# Designing a minibinder for a peptidase C39-like domain

The target is a peptidase C39-like domain-containing protein from Micromonosporaceae.

Target sequence: MQGNKNNVEETAKEMGTTEAGPQSINDITPVLNKETGKNDAYRSVEISTPDADTKQTDTLRADIVKTVDDGRAVVANIAGTSVDTDGNAHSYEGGHYISVVGYRDNGNTVKIADSADPNTASYWISVEHLADWIATRGYATS

Starting binder sequence: QVLSDEEKAKAIAEKYFEKIGISEEIRKEIYKRIEELAKNYNAYMVMILIFALFPKEFNKEDLGNQ

Predicted structure:
Amino acid sequence: MQGNKNNVEETAKEMGTTEAGPQSINDITPVLNKETGKNDAYRSVEISTPDADTKQTDTLRADIVKTVDDGRAVVANIAGTSVDTDGNAHSYEGGHYISVVGYRDNGNTVKIADSADPNTASYWISVEHLADWIATRGYATS
Amino acid sequence: QVLSDEEKAKAIAEKYFEKIGISEEIRKEIYKRIEELAKNYNAYMVMILIFALFPKEFNKEDLGNQ
Repeated sequence: MQGNKNNVEETAKEMGTTEAGPQSINDITPVLNKETGKNDAYRSVEISTPDADTKQTDTLRADIVKTVDDGRAVVANIAGTSVDTDGNAHSYEGGHYISVVGYRDNGNTVKIADSADPNTASYWISVEHLADWIATRGYATS
Repeated sequence: QVLSDEEKAKAIAEKYFEKIGISEEIRKEIYKRIEELAKNYNAYMVMILIFALFPKEFNKEDLGNQ
């Protein structure tokens, strides 16, 4: 029924779902290595469980701190709803990729750049919330 | 098919430019890289790569949060 204007909005929603990108983080990692000009800088880490445990969260925190300190971003494959430190919810029913470009509090709070929500630009989220947001999927880190 | 992937990625980047003080010189580099990457990747992947190529620029605080 609705025409061309709603196609752009539907495409943006799909960019935040399964059709927006690759099905797994393992498809992202080689592209990052190729396009960032550094062979083997990135590796994939899976959080394959339904929820992230403390070890997985600690590993994610350490990977983010190291990667950001090296001047790189972590790319995470997430699904579902998470709440940022301002109390705003972010929801992606299908697969979605976000980039972690910063951290504070020794990696306990991390800065998200989210291409599917450009009006927000970036937001801060706890690393525990991020780890659970990734759960069942994975992230690419250096 | 209303926007190309290049056009979508540039529109997303411009929203970030509205909030983050990225220099004109770096903006030109970002546009150039978007054009090159959009030849092989959809807009979504292009922006993931842009964030990875310019992470310090996208980690800058908003203008009012100094």

All structures and effects described here are computed predictions about the binding interface, not measurements.

## The first three helices and the loops at either end

Could Leu49→Arg, in the binder's third helix, weaken the interaction with the target? Yes, it is predicted to weaken it greatly. Leucine rests against the target's Val31, Leu32 and Glu35, whereas with arginine no reliable bound arrangement emerges. This largely hydrophobic spot probably cannot accommodate a long, charged side chain, even with a glutamate nearby. The starting binder remains the best design so far.

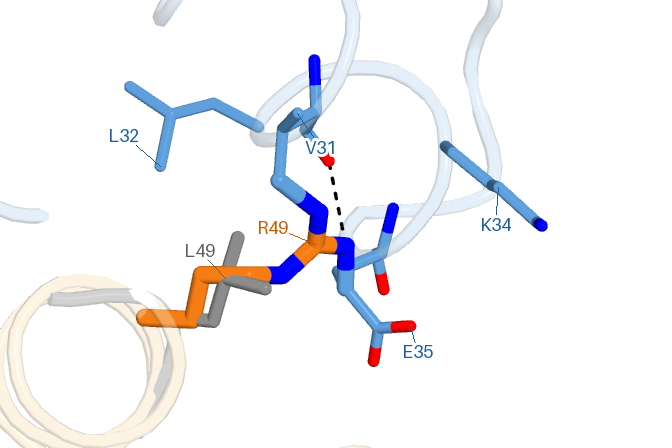
Leu49→Arg beside Val31, Leu32, Lys34 and Glu35, with the old side chain gray, the new one orange and target residues blue. Dashes in these pictures mark polar contacts in a single prediction; the text goes by what most predictions agree on, which may be fewer bonds.

True or false: Lys15→Ile, in the first helix, would favor binding. False; predicted binding is about the same. Lysine lies against the target's Pro118, and isoleucine touches Val8 as well. The added hydrophobic contact brings no clear benefit, so lysine stays.

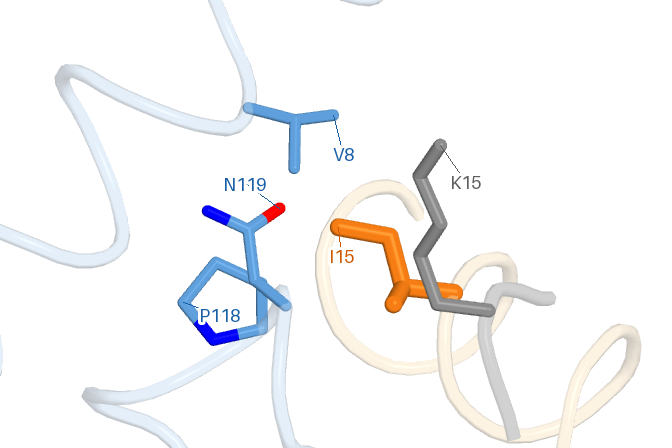
Lys15→Ile near the target's Val8, Pro118 and Asn119.

Is binding enhanced by Leu3→Ile/Ile48→Ala? No, it is essentially unaltered in the prediction, and neither replacement is kept. Position 3, in the opening loop, makes no lasting contact either way. In the third helix, alanine gives up isoleucine's contact with the target's Val75, retains Tyr97 and forms a backbone hydrogen bond to Ser99. Elsewhere, the binder's Tyr41 loses its hold on the target's Glu35, while small gains may compensate.

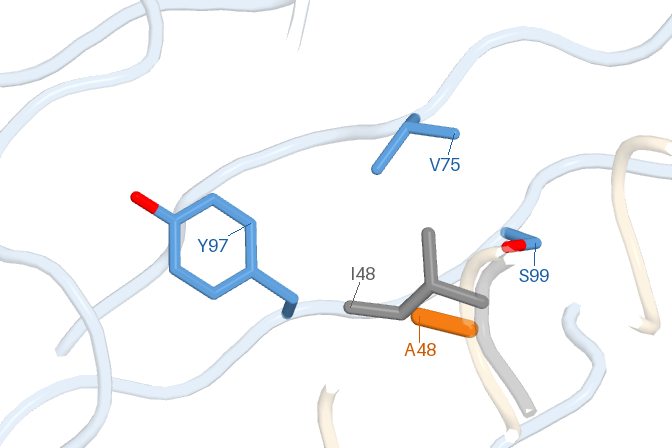
Ile48→Ala near the target's Val75, Tyr97 and Ser99.

What is Lys15→Ser/Lys60→Val likely to do to binding? Likely nothing, so both lysines stay. The short serine only grazes the target around Pro118. Valine, in the binder's tail, preserves the hydrogen bond to the target's Lys111, which makes sense because that bond uses the binder's backbone.

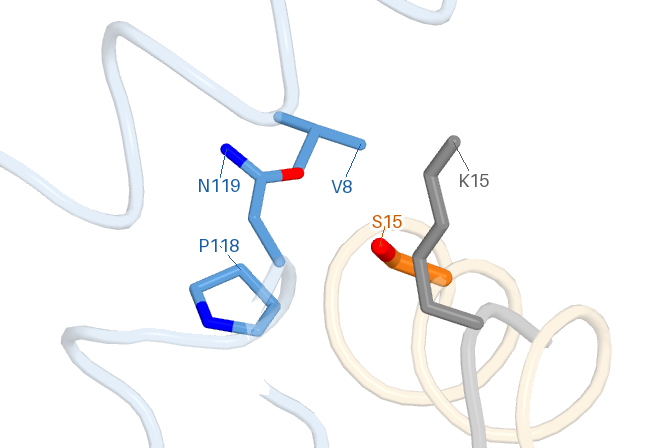
Lys15→Ser near the target's Val8, Pro118 and Asn119.

Does Ile12→Phe, in the first helix, leave affinity intact? Yes, predicted affinity holds steady. Isoleucine touches the target's Met15 and Ser115; the ring retains Ser115 but trades Met15 for Val8 and Pro118. Either hydrophobic shape seems to fit, and isoleucine remains.

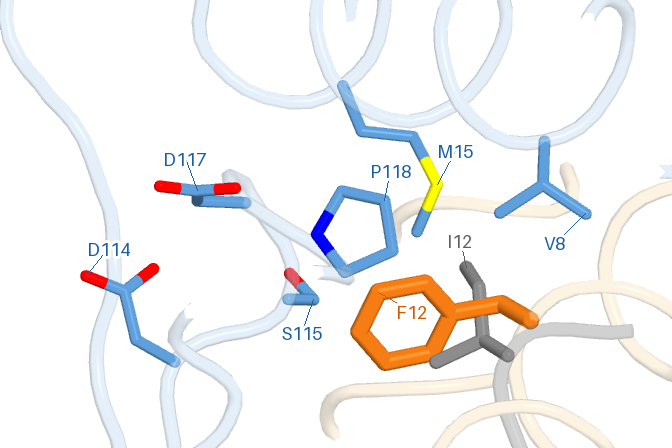
Ile12→Phe among the target's Val8, Met15, Ser115 and Pro118.

True or false: Leu37→Tyr, in the second helix, changes binding very little. True, according to the prediction. Both side chains lean on the target's Glu35, and tyrosine adds a hydrogen bond to its backbone. Such a bond may merely substitute for one with water, and the replacement is set aside.

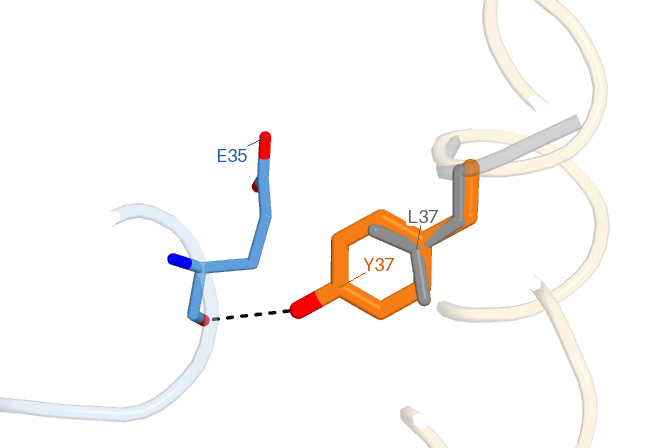
Leu37→Tyr beside the target's Glu35.

## The flanks of the central helix and the opening loop

Could Arg33→Leu/Asn42→Asp weaken the interaction? Yes, it likely does, and the pair is dropped. Arg33, in the second helix, hydrogen-bonds to the backbone of the target's Glu35, and Asn42, in the following loop, to that of Ala20. Both bonds disappear and the binder shifts position. Aspartate also puts negative charge near the target's Glu19, but this round cannot separate the two replacements.

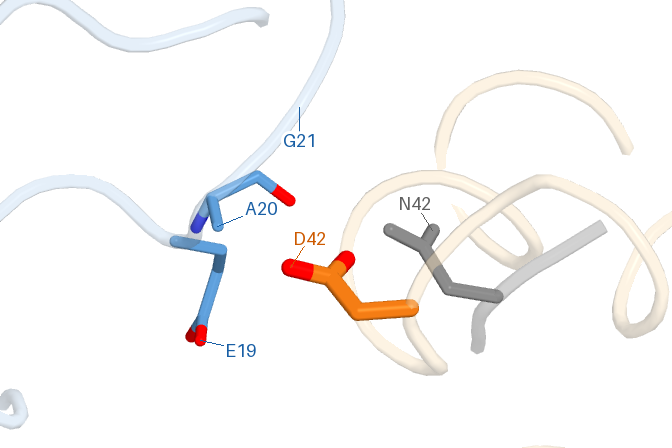
Asn42→Asp near the target's Glu19, Ala20 and Gly21.

True or false: Leu3→His, in the opening loop, would favor binding. False; binding is expected to be unaffected. Neither side chain stays in contact with the target, so the change in polarity has little to act on. Leucine remains.

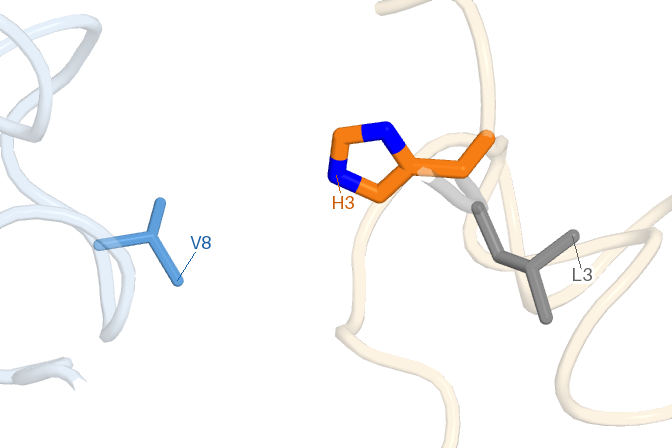
Leu3→His with the target's Val8.

Is binding enhanced by Phe58→His, in the fourth helix? No, modelled binding hardly moves. Phenylalanine only brushes the target's Val101 and Lys111, while histidine settles against Val101 and Ala113 and makes a backbone hydrogen bond to Lys111. The binder's neighboring Asn59 loses its own bond to Lys111, however, so the changes may cancel. Histidine is not kept.

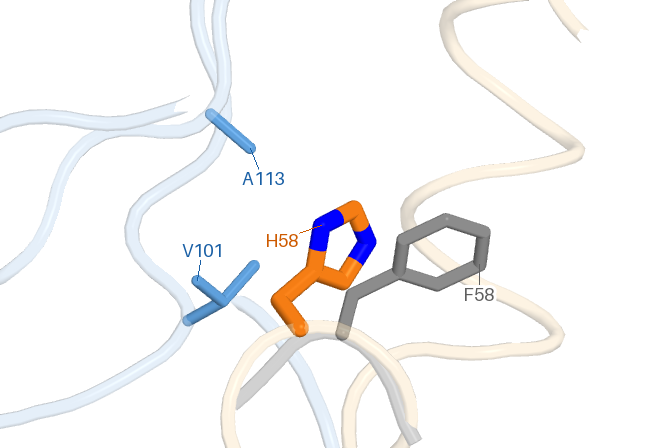
Phe58→His near the target's Val101 and Ala113.

What is Asn42→Thr likely to do to binding? Likely nothing, and asparagine stays. Threonine forfeits the hydrogen bond to the target's Ala20 and just skims Glu19. That bond therefore looks dispensable, suggesting that the earlier decline with Arg33→Leu/Asn42→Asp involved the lost arginine, the added negative charge, or both.

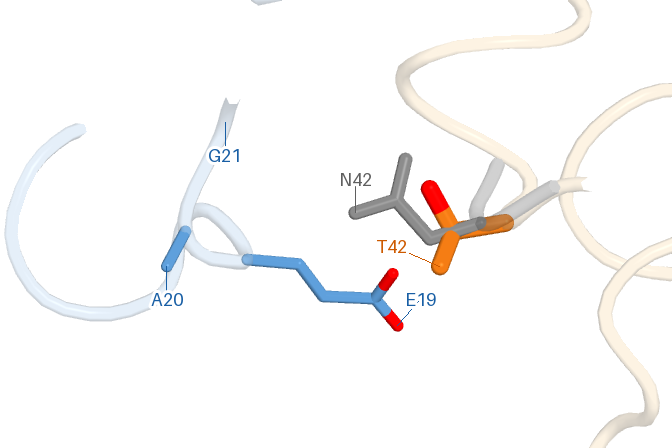
Asn42→Thr near the target's Glu19, Ala20 and Gly21.

## The first and third helices and the tail

Does Ala11→Leu/Tyr44→Glu leave affinity intact? Predicted affinity actually increases, making this the best design so far. Position 11, in the first helix, has no persistent contact before or after. Tyr44, in the third helix, touches the target's Met15, Ala20 and Gly21, and both packs against and hydrogen-bonds to His96 and Tyr97. Glutamate scarcely reaches the target. The contacts do not explain the gain, and neither replacement can be credited alone.

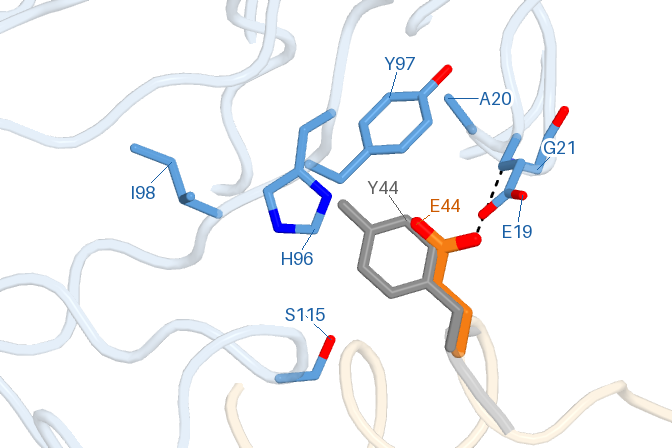
Tyr44→Glu near the target's Ala20, Gly21, His96 and Tyr97.

True or false: Asp62→Pro, in the tail, changes binding very little. False; predicted binding improves, and proline joins the best design so far. Aspartate only grazes the target's Ser122, and proline has no stable contact. Elsewhere, the binder's Lys8 and Glu44 now touch the target's Thr11 and Met15, respectively. Stiffening the tail or removing a charge might help indirectly.

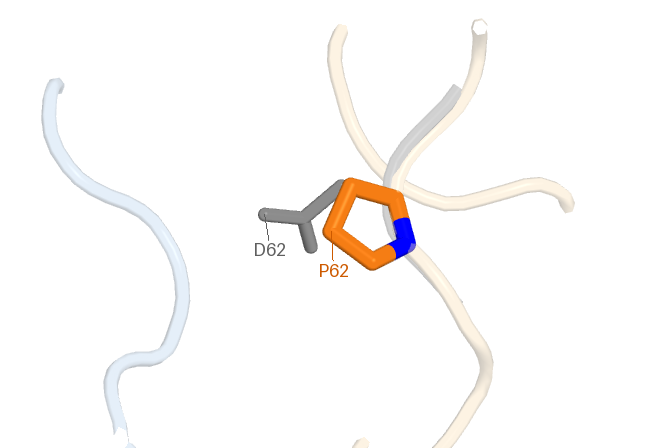
Asp62→Pro, with the old binder laid onto the new pose and no target residue close enough to draw.

Could Glu44→Ala weaken the interaction? Unlikely; it should stay similar. Glutamate rests on the target's Met15, which alanine hardly reaches, while the binder's first helix picks up a few contacts. Glutamate is retained, but its charge and length appear unnecessary.

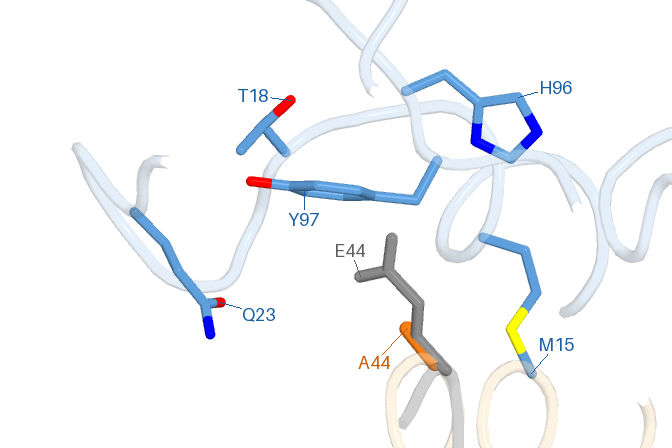
Glu44→Ala near the target's Met15, His96 and Tyr97.

True or false: Lys15→Arg would favor binding. False; computed binding is much as before, so lysine stays. Lysine now touches the target's Val8 and Pro118, and arginine only Pro118. With isoleucine and serine also tolerated, this position seems indifferent to charge and size.

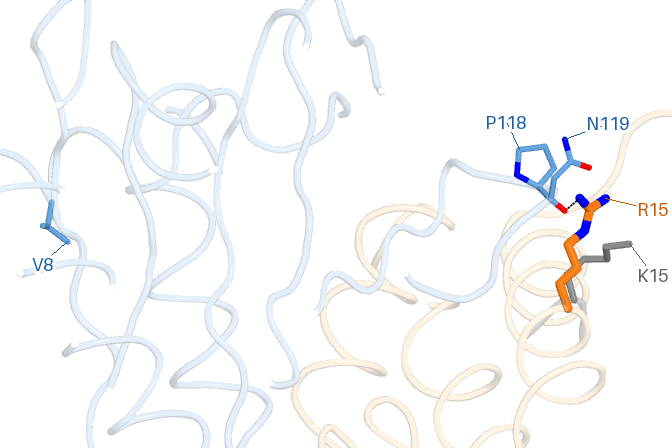
Lys15→Arg near the target's Val8, Pro118 and Asn119.

Is binding enhanced by Tyr16→Phe, in the first helix? Yes, it is predicted to be, and this becomes the best design so far. Tyrosine hydrogen-bonds to the backbone of the target's Asp114 and Ala121 and leans on Pro118 and Ala121. Without the hydroxyl, the ring lies against Ala113, Asp114, Ser115 and Ala121. Snug packing may be worth more here than hydrogen bonds from a polar group that must first shed water.

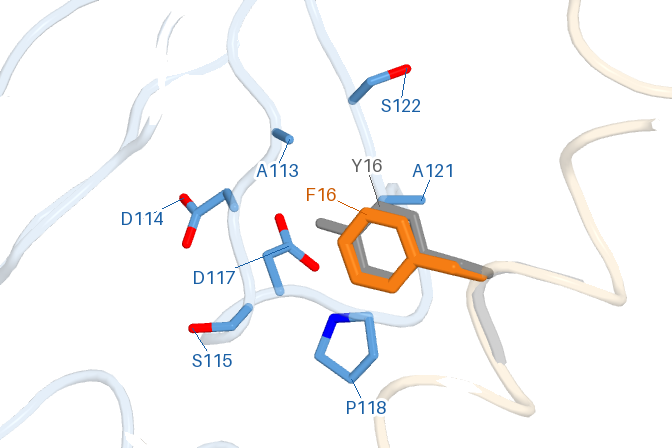
Tyr16→Phe among the target's Ala113, Asp114, Ser115, Pro118 and Ala121.

## The loops and the fourth helix

What is Tyr41→Ala, in the loop before the third helix, likely to do to binding? Likely diminish it sharply, so tyrosine stays. Its ring covers the target's Val31 and Glu35 and its hydroxyl can bond to Glu35, whereas alanine holds on to neither. The binder's Lys8 also loses a salt bridge with the target's Glu14. Since an earlier round lost the Glu35 contacts without penalty, the ring's bulk against Val31 may matter most.

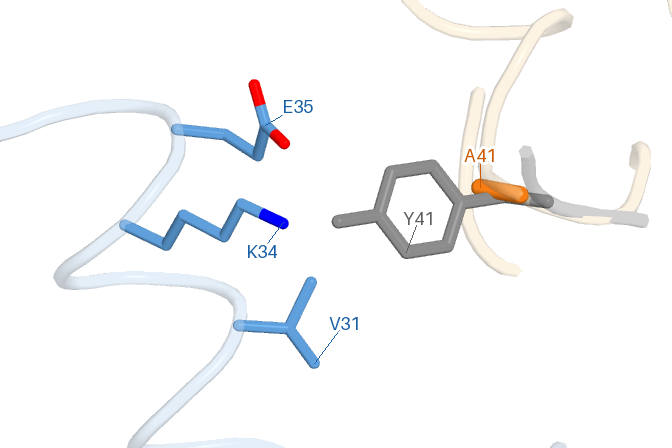
Tyr41→Ala near the target's Val31, Lys34 and Glu35.

Does Gln1→Asn/Asn59→Ala leave affinity intact? Yes, it is expected to, and neither replacement is adopted. The binder's first residue has no regular contact in either form. In the fourth helix, alanine reproduces asparagine's contact with the target's Val101 and its backbone hydrogen bond to Lys111, so the side-chain amide seems unneeded.

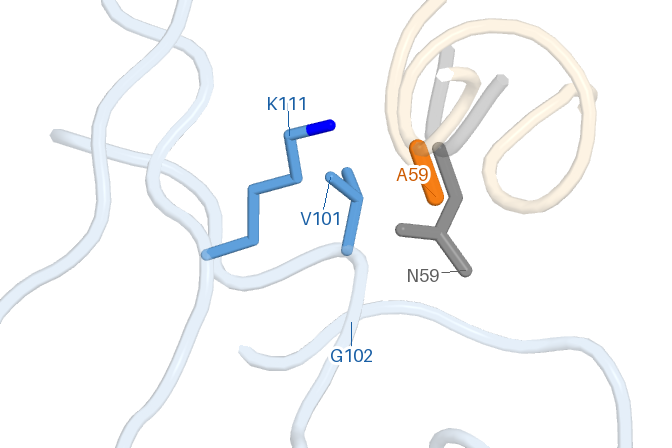
Asn59→Ala near the target's Val101, Gly102 and Lys111.

True or false: Gln1→Asn alone changes binding very little. True, in the prediction. Shortening this polar side chain at the free end of the binder neither makes nor breaks a contact, and glutamine remains.

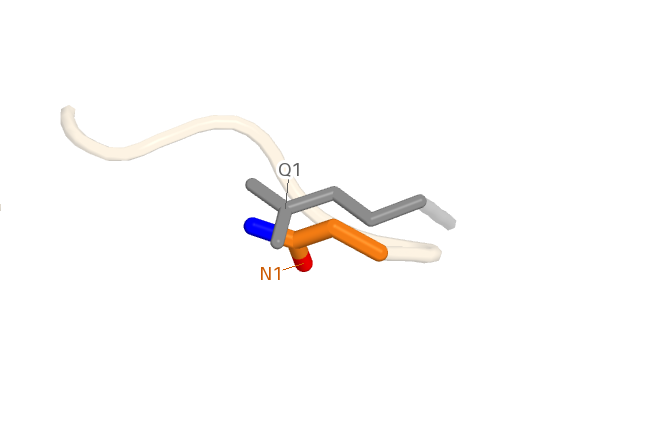
Gln1→Asn, with no target residue close enough to draw.

Could Gln1→Asn/Lys56→Pro weaken the interaction? Yes, it likely does, and the pair is discarded. Neither position holds a contact with the target before or after. Because Gln1→Asn alone is neutral, proline is the probable cause. Directly after the binder's Pro55, it may distort the fourth helix, which meets the target's Val101 and Lys111.

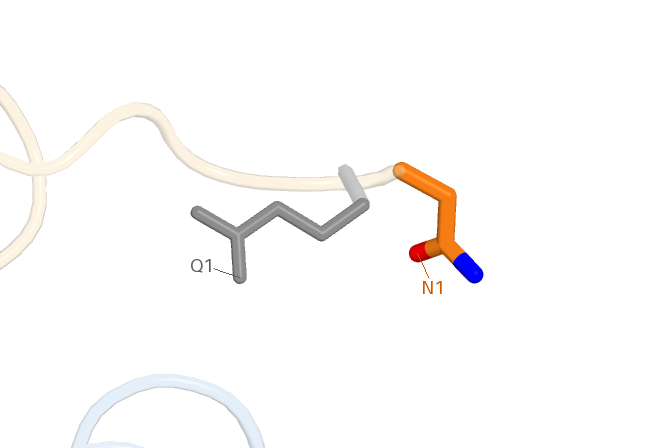
Gln1→Asn, with the old binder laid onto the new pose and no target residue close enough to draw.

## The whole interface

The best design overall carries Ala11→Leu/Tyr16→Phe/Tyr44→Glu/Asp62→Pro. It is predicted to bind far better than the starting binder, with a confidently modelled interface.

Final binder sequence: QVLSDEEKAKLIAEKFFEKIGISEEIRKEIYKRIEELAKNYNAEMVMILIFALFPKEFNKEPLGNQ

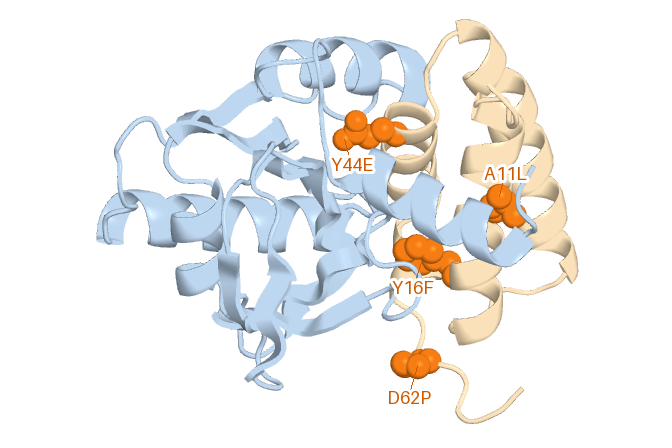
The final complex, with the target pale blue, the binder pale orange and the side chains that differ from the start as orange spheres.

The predictions favor hydrophobic cover for the target's helix bearing Val31, Leu32 and Glu35, supplied by leucine at binder position 49 and a large aromatic side chain at 41. Along the target's Ala113 to Ala121, they favor phenylalanine over tyrosine at binder position 16, with a hydrophobic neighbor at 12. The binder's Met45, Met47, Phe51 and Leu53 also pack against the target, although they are never varied. Binder positions 59 and 60 reach the target's Lys111 through their backbone and accept other side chains, as do the tolerant positions 3, 15 and 37.

The predictions also favor proline at binder position 62 and the pairing of Leu11 with Glu44, where alanine at 44 serves about as well. They argue against arginine at 49, trimming Tyr41 to alanine, combining Leu33 with Asp42, and probably proline at 56.